# Side-chain replacements in a minibinder against a YafQ family toxin

The target was a YafQ family toxin of a type II toxin-antitoxin system from Gammaproteobacteria.

Target sequence: MRTIERSSAFKKDWKRVLANPRHKQIESQLVPVLERLVQDLHLEDSLRDHGLVGNWNGYRECHIKPDLLLIYSVQIDGVLRLARIGSHSELF

Starting binder sequence: QKFDSYGEFRINGKVQIIIAIRDGKYFQKYPESTKYYEMSREDFEDFLRAFLRNPGADLIFRKEEEQ

All structures and binding effects reported here were predicted by computation, and none was measured in a laboratory.

## 1. E45R

E45R improved predicted binding over the starting design. In the binder's helix, Glu45 had packed against target Val31 and Glu35, placing two negative charges close together. Arg45 kept that packing, reached target Pro32 and formed a salt bridge with Glu35, probably turning repulsion into attraction. Binder Leu48 also gained contact with target Leu34. This candidate became the template, the best design so far and the basis for further replacements.

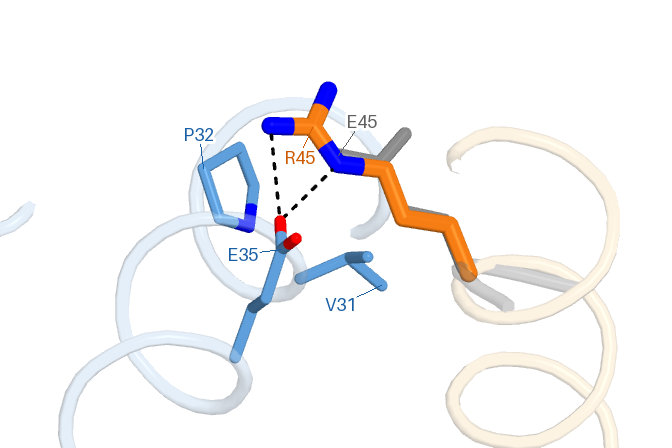
E45R beside target Val31, Pro32 and Glu35, with the old side chain gray, the new one orange and target residues blue. These views use one predicted model apiece and draw its polar contacts as dashes; the text follows the consensus of the predictions, so the two can differ.

## 2. R41Q/D46S

R41Q/D46S ranked better and became the template. In the helix, binder Gln41 replaced the arginine's salt bridge to target Glu35 with a hydrogen bond and retained the packing. Binder position 46 had no steady target contact before or after. With binder Arg45 already pairing with Glu35, a neutral partner may have sufficed, but neither replacement was tested alone.

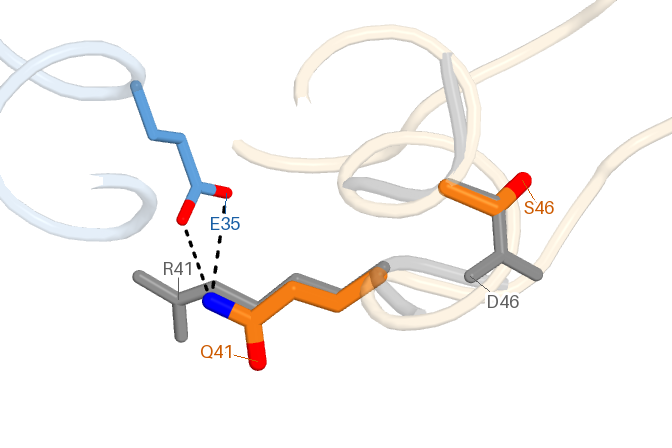
R41Q/D46S with target Glu35.

## 3. F51W/P55D

F51W/P55D left predicted binding about unchanged and was not kept. Binder Trp51 preserved the phenylalanine's contacts with target Ile4 and Arg6 and added Leu82. In the following loop, Asp55 exchanged a backbone hydrogen bond to target Arg6 for packing against Lys11 and a salt bridge with Lys15. The gains and the loss may have offset each other.

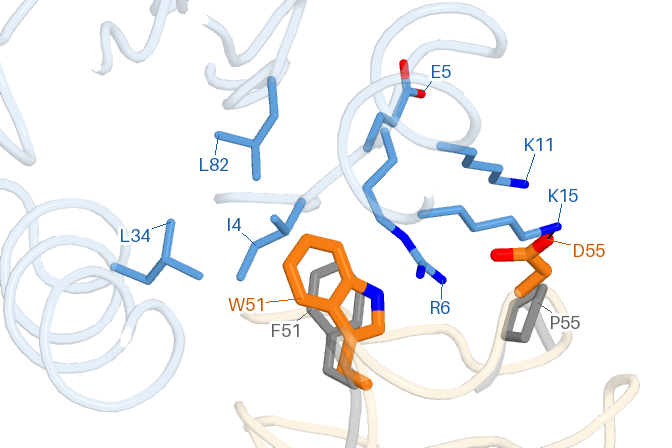
F51W/P55D among target Ile4, Arg6, Lys11, Lys15 and Leu82.

## 4. D4E

D4E ranked about level with the template, which was retained. Neither aspartate nor glutamate at this position in the binder's first strand made steady contact with the target, consistent with a conservative change away from the interface.

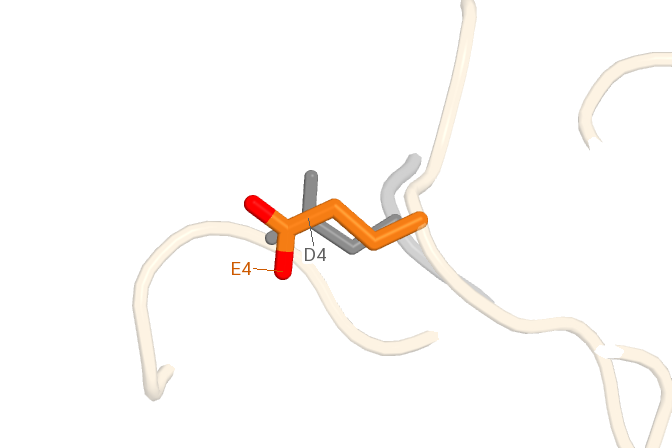
D4E, with no target residue near enough to be drawn.

## 5. P55N/L59D

Predicted binding was essentially unchanged by P55N/L59D, and the template stayed. Binder Asn55 only brushed target Arg6 and Lys11, losing the backbone hydrogen bond to Arg6. In the binder's fourth strand, Leu59 had packed and paired backbones with target Ile4, whereas Asp59 lay against Thr3. Binder Phe61 also lost its backbone pairing with target Arg2, although new packing around target Met1 may have compensated.

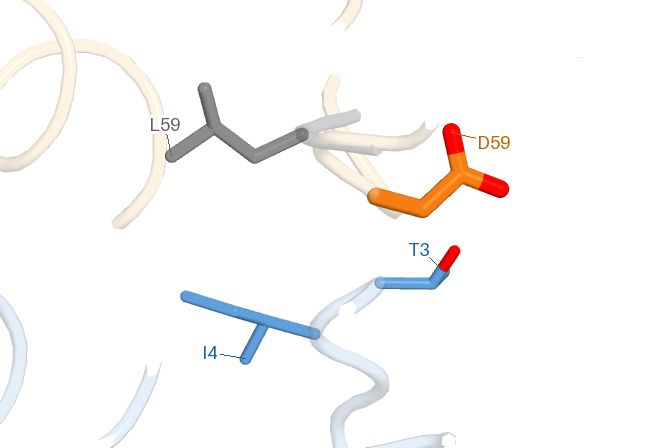
L59D beside target Thr3 and Ile4.

## 6. R49I

R49I was an equivalent predicted binder and was set aside. Both arginine and isoleucine at this helix position merely grazed target Glu27 and Val31, suggesting that the positive charge contributed little.

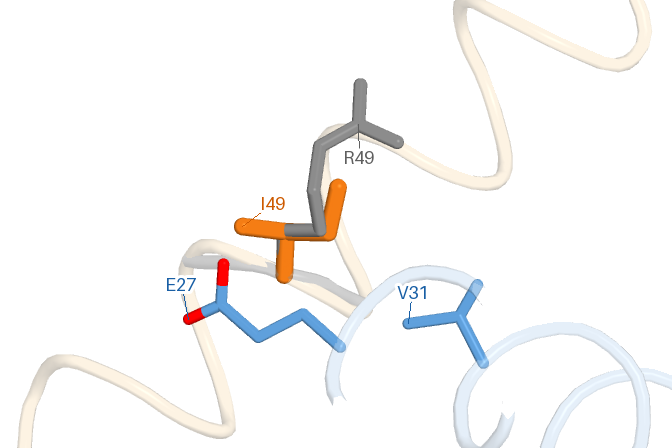
R49I near target Glu27 and Val31.

## 7. F61L/R62Q

F61L/R62Q ranked about the same and was not adopted. Binder Leu61 maintained backbone pairing with target Arg2 and added contact with Val38, while binder Gln62 rested against target Met1 as the arginine had. Backbone hydrogen bonds can accommodate different side chains, which may explain the tolerance at this end of the strand.

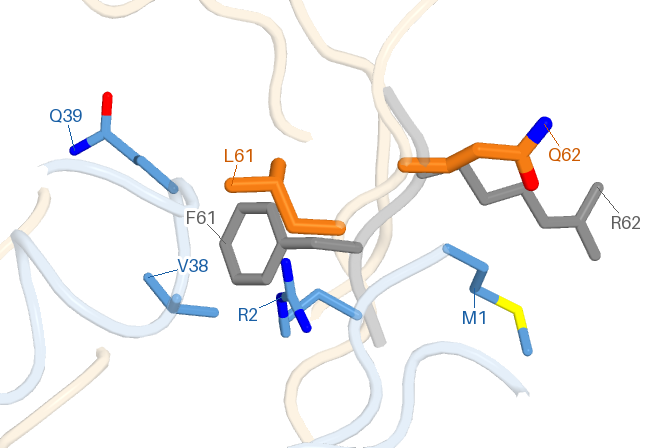
F61L/R62Q with target Met1, Arg2, Val38 and Gln39.

## 8. F44Y

With F44Y, predicted binding was about unchanged, so the template remained. Binder Tyr44 packed against target Glu35 like the phenylalanine, and its hydroxyl found no hydrogen-bond partner on the target. Elsewhere, contacts with target Met1 were redistributed, binder Leu52 gained target Phe10, and binder Leu59 lost its packing against target Ile4.

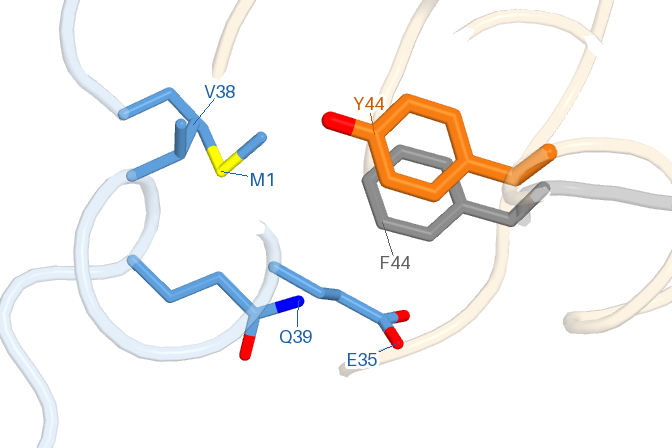
F44Y near target Met1, Glu35, Val38 and Gln39.

## 9. R49E/L52F

R49E/L52F was expected to be a much weaker binder and was rejected. Binder Glu49 brought a negative charge close to target Glu27. Binder Leu52 had occupied a hydrophobic patch formed by target Trp14, Leu30 and Leu34, and phenylalanine additionally reached Phe10 and Leu82. However, the backbone hydrogen bond from binder Asn54 to target Arg6 disappeared, as did some packing by the fourth strand. Charge repulsion, displacement by the larger ring, or both could have been responsible.

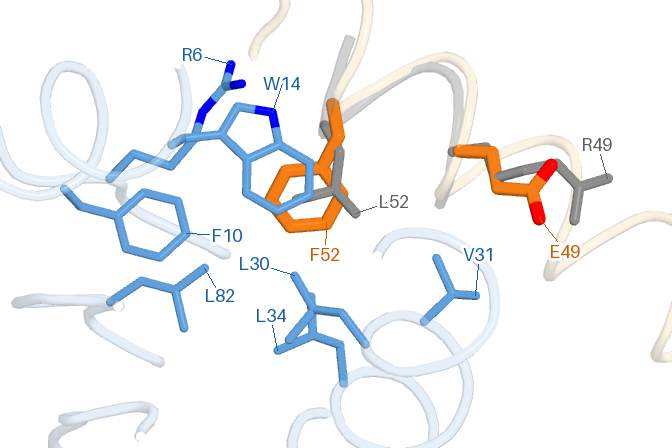
R49E/L52F among target Phe10, Trp14, Leu30, Leu34 and Leu82.

## 10. R49L/L59E

R49L/L59E ranked alongside the template and did not displace it. Binder Leu49 packed against target Glu27 and Val31, which arginine had only grazed. Binder Glu59 gave up target Ile4 for Thr3 and approached the like-charged Glu5. As with Asp59, backbone pairing with the target was lost while new contacts formed around target Met1, so a local rearrangement may have absorbed the change.

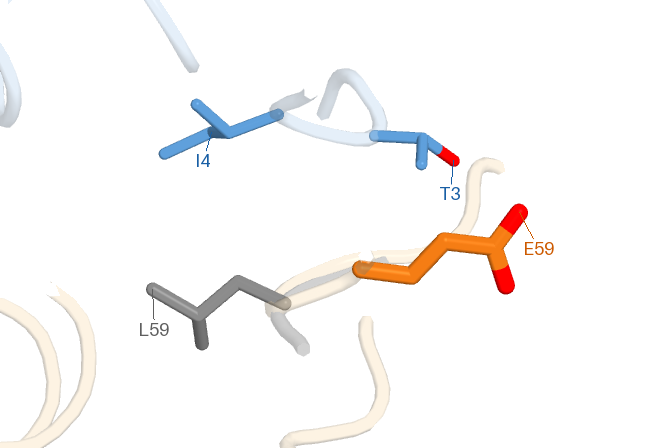
L59E beside target Thr3 and Ile4.

## 11. S33T/F44Y

S33T/F44Y made no clear difference to predicted binding and was dropped. Binder loop position 33 had no steady target contact with either side chain. Binder Tyr44 this time touched target Met1 as well as Glu35, amid gains and losses elsewhere, but again offered no evident advantage over phenylalanine.

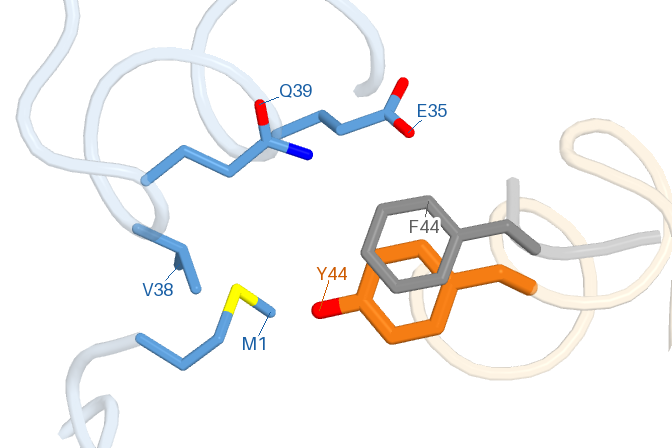
F44Y with target Met1, Glu35, Val38 and Gln39.

## 12. L52A/A57G

L52A/A57G ranked far worse and was discarded. The complex could not be modelled with confidence, so its contacts were unknown. Alanine removed most of the binder side chain that had met target Trp14, Leu30 and Leu34. Glycine may also have loosened the fourth strand where binder Ala57 had made a backbone hydrogen bond to target Arg6. The two effects could not be separated.

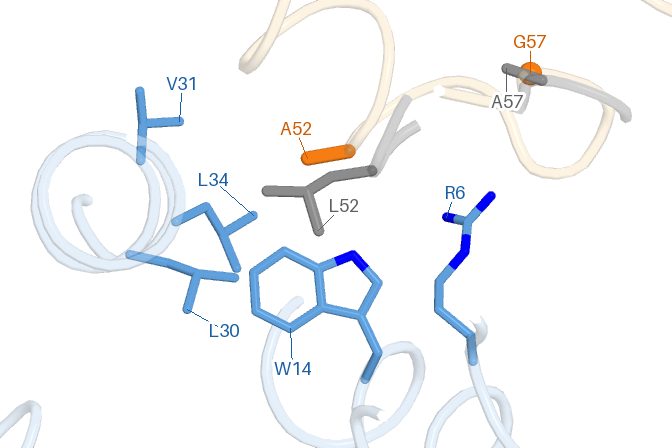
L52A/A57G with target Arg6, Trp14, Leu30 and Leu34.

## 13. R45I

R45I greatly reduced predicted binding, and arginine was retained. Binder Ile45 still packed against target Val31 but lost Pro32 and Glu35, including the salt bridge. This single replacement suggested that hydrophobic contact with Val31 could not substitute for arginine's reach and positive charge.

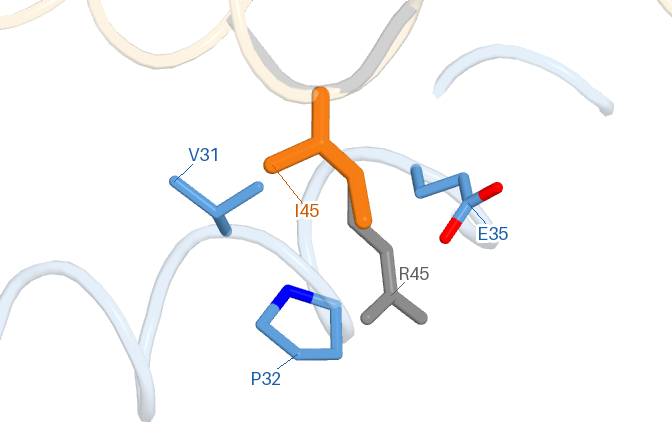
R45I beside target Val31, Pro32 and Glu35.

## 14. R45G/N54D

R45G/N54D was a much poorer predicted binder and was not kept. Binder Gly45 scarcely reached target Val31 and Glu35, and binder Tyr26 lost its hydrogen bond to Glu35. In the binder's loop, Asp54 preserved the backbone hydrogen bond to target Arg6. Given the R45I result, losing arginine's salt bridge and packing was the likelier cause, although N54D could have contributed.

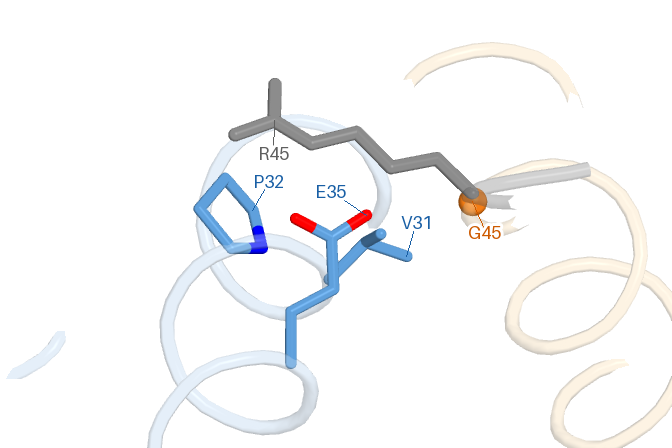
R45G beside target Val31, Pro32 and Glu35.

## 15. F44L/D58Q

F44L/D58Q was expected to be a stronger binder and became the template. Binder Leu44 kept contact with target Glu35 and added Met1, while strand position 58 remained without steady target contact. Binder Tyr26, Arg49 and Leu52 gained packing against target Met1, Glu27 and Phe10, respectively, though losses included Tyr26's hydrogen bond to Glu35. The smaller leucine may have let the helix settle more favorably, but its effect was not isolated from D58Q.

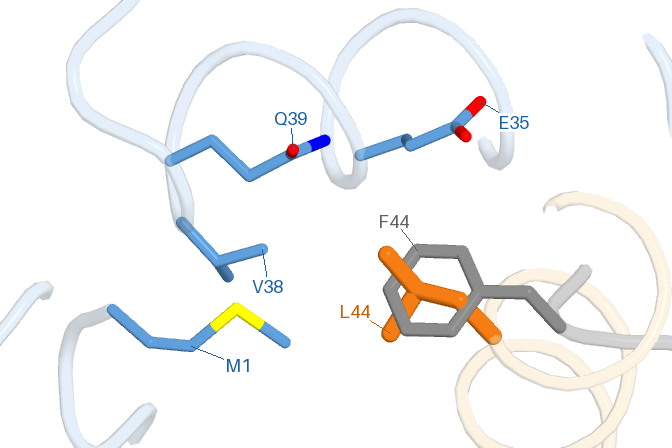
F44L near target Met1, Glu35, Val38 and Gln39.

## 16. L48F/R49I

Predicted binding was sharply reduced by L48F/R49I, which was rejected. Binder Phe48 kept the leucine's contacts with target Val31, Leu34 and Glu35 and added Val38, while binder Ile49 still met target Glu27. However, binder Leu44, Arg45 and Leu52 lost packing against target Met1, Glu35 and Phe10, respectively. Because R49I alone had been neutral on an earlier template, crowding by the ring was the more plausible explanation.

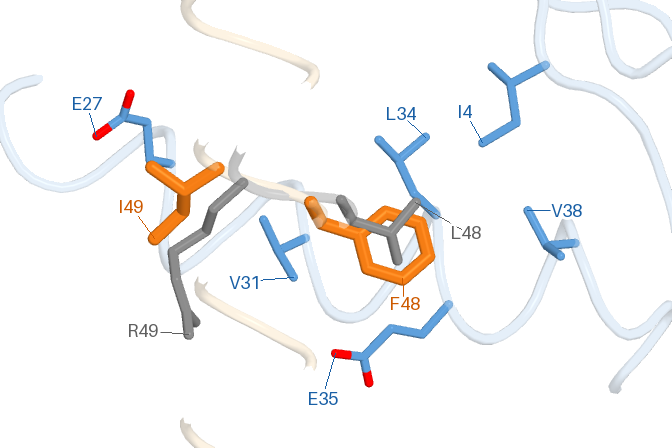
L48F/R49I among target Glu27, Val31, Leu34, Glu35 and Val38.

## 17. L44Y/G56N

L44Y/G56N ranked worse and was not carried forward. Binder Tyr44 touched target Glu35 but lost Met1, as did binder Tyr26 and Phe61, and Phe61 also lost a backbone hydrogen bond to target Thr3. Gains included the restored hydrogen bond between Tyr26 and Glu35. Binder loop position 56 only skimmed target Arg6 in either form, so the return of an aromatic ring at position 44 was the likelier, though unproven, cause.

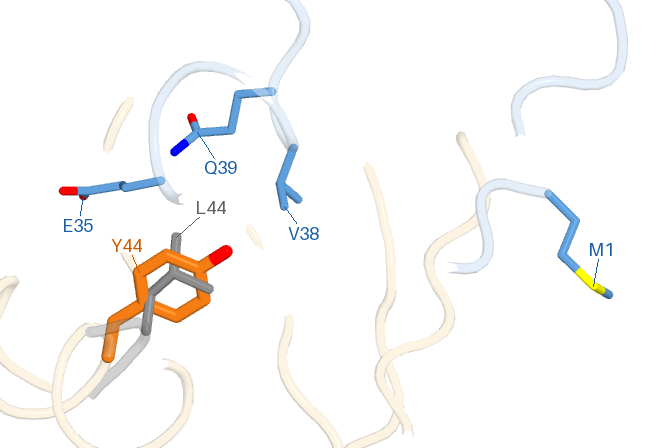
L44Y near target Met1, Glu35, Val38 and Gln39.

## Final design and target preferences

The best design was candidate 15, carrying R41Q/F44L/E45R/D46S/D58Q. It ranked far better than the starting design, and its interface was predicted with confidence.

Final binder sequence: QKFDSYGEFRINGKVQIIIAIRDGKYFQKYPESTKYYEMSQEDLRSFLRAFLRNPGAQLIFRKEEEQ

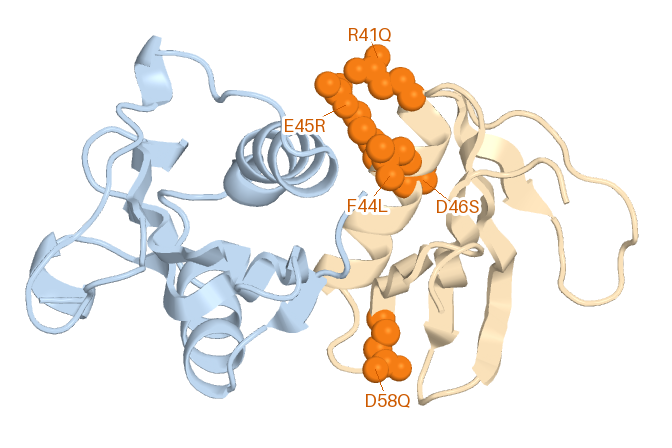
The whole final complex, with the target pale blue, the binder pale orange and side chains that differ from the start as orange spheres.

The predictions favored a binder helix that met target Glu35 with a long, positive side chain at position 45, the best-isolated preference, supported by hydrogen bonding from binder Gln41. They also favored leucines at binder positions 44, 48 and 52, which together covered target Met1, Val31, Leu34 and the patch around Trp14, although this evidence came from paired replacements.

Around that core, binder Phe51 packed against target Ile4 and Arg6, and the backbone at binder positions 51, 54, 55 and 57 hydrogen-bonded to Arg6. Binder Tyr26 bonded to target Gln39, and binder Arg53 formed a salt bridge with target Glu27, but neither was varied. The fourth strand lay along the target's N-terminal residues and tolerated several replacements.

The predictions argued against acidic, hydrophobic or minimal side chains at binder position 45. Less certainly, they disfavored aromatic rings at 44, 48 and 52, alanine at 52 combined with glycine at 57, and a negative charge at 49 facing target Glu27.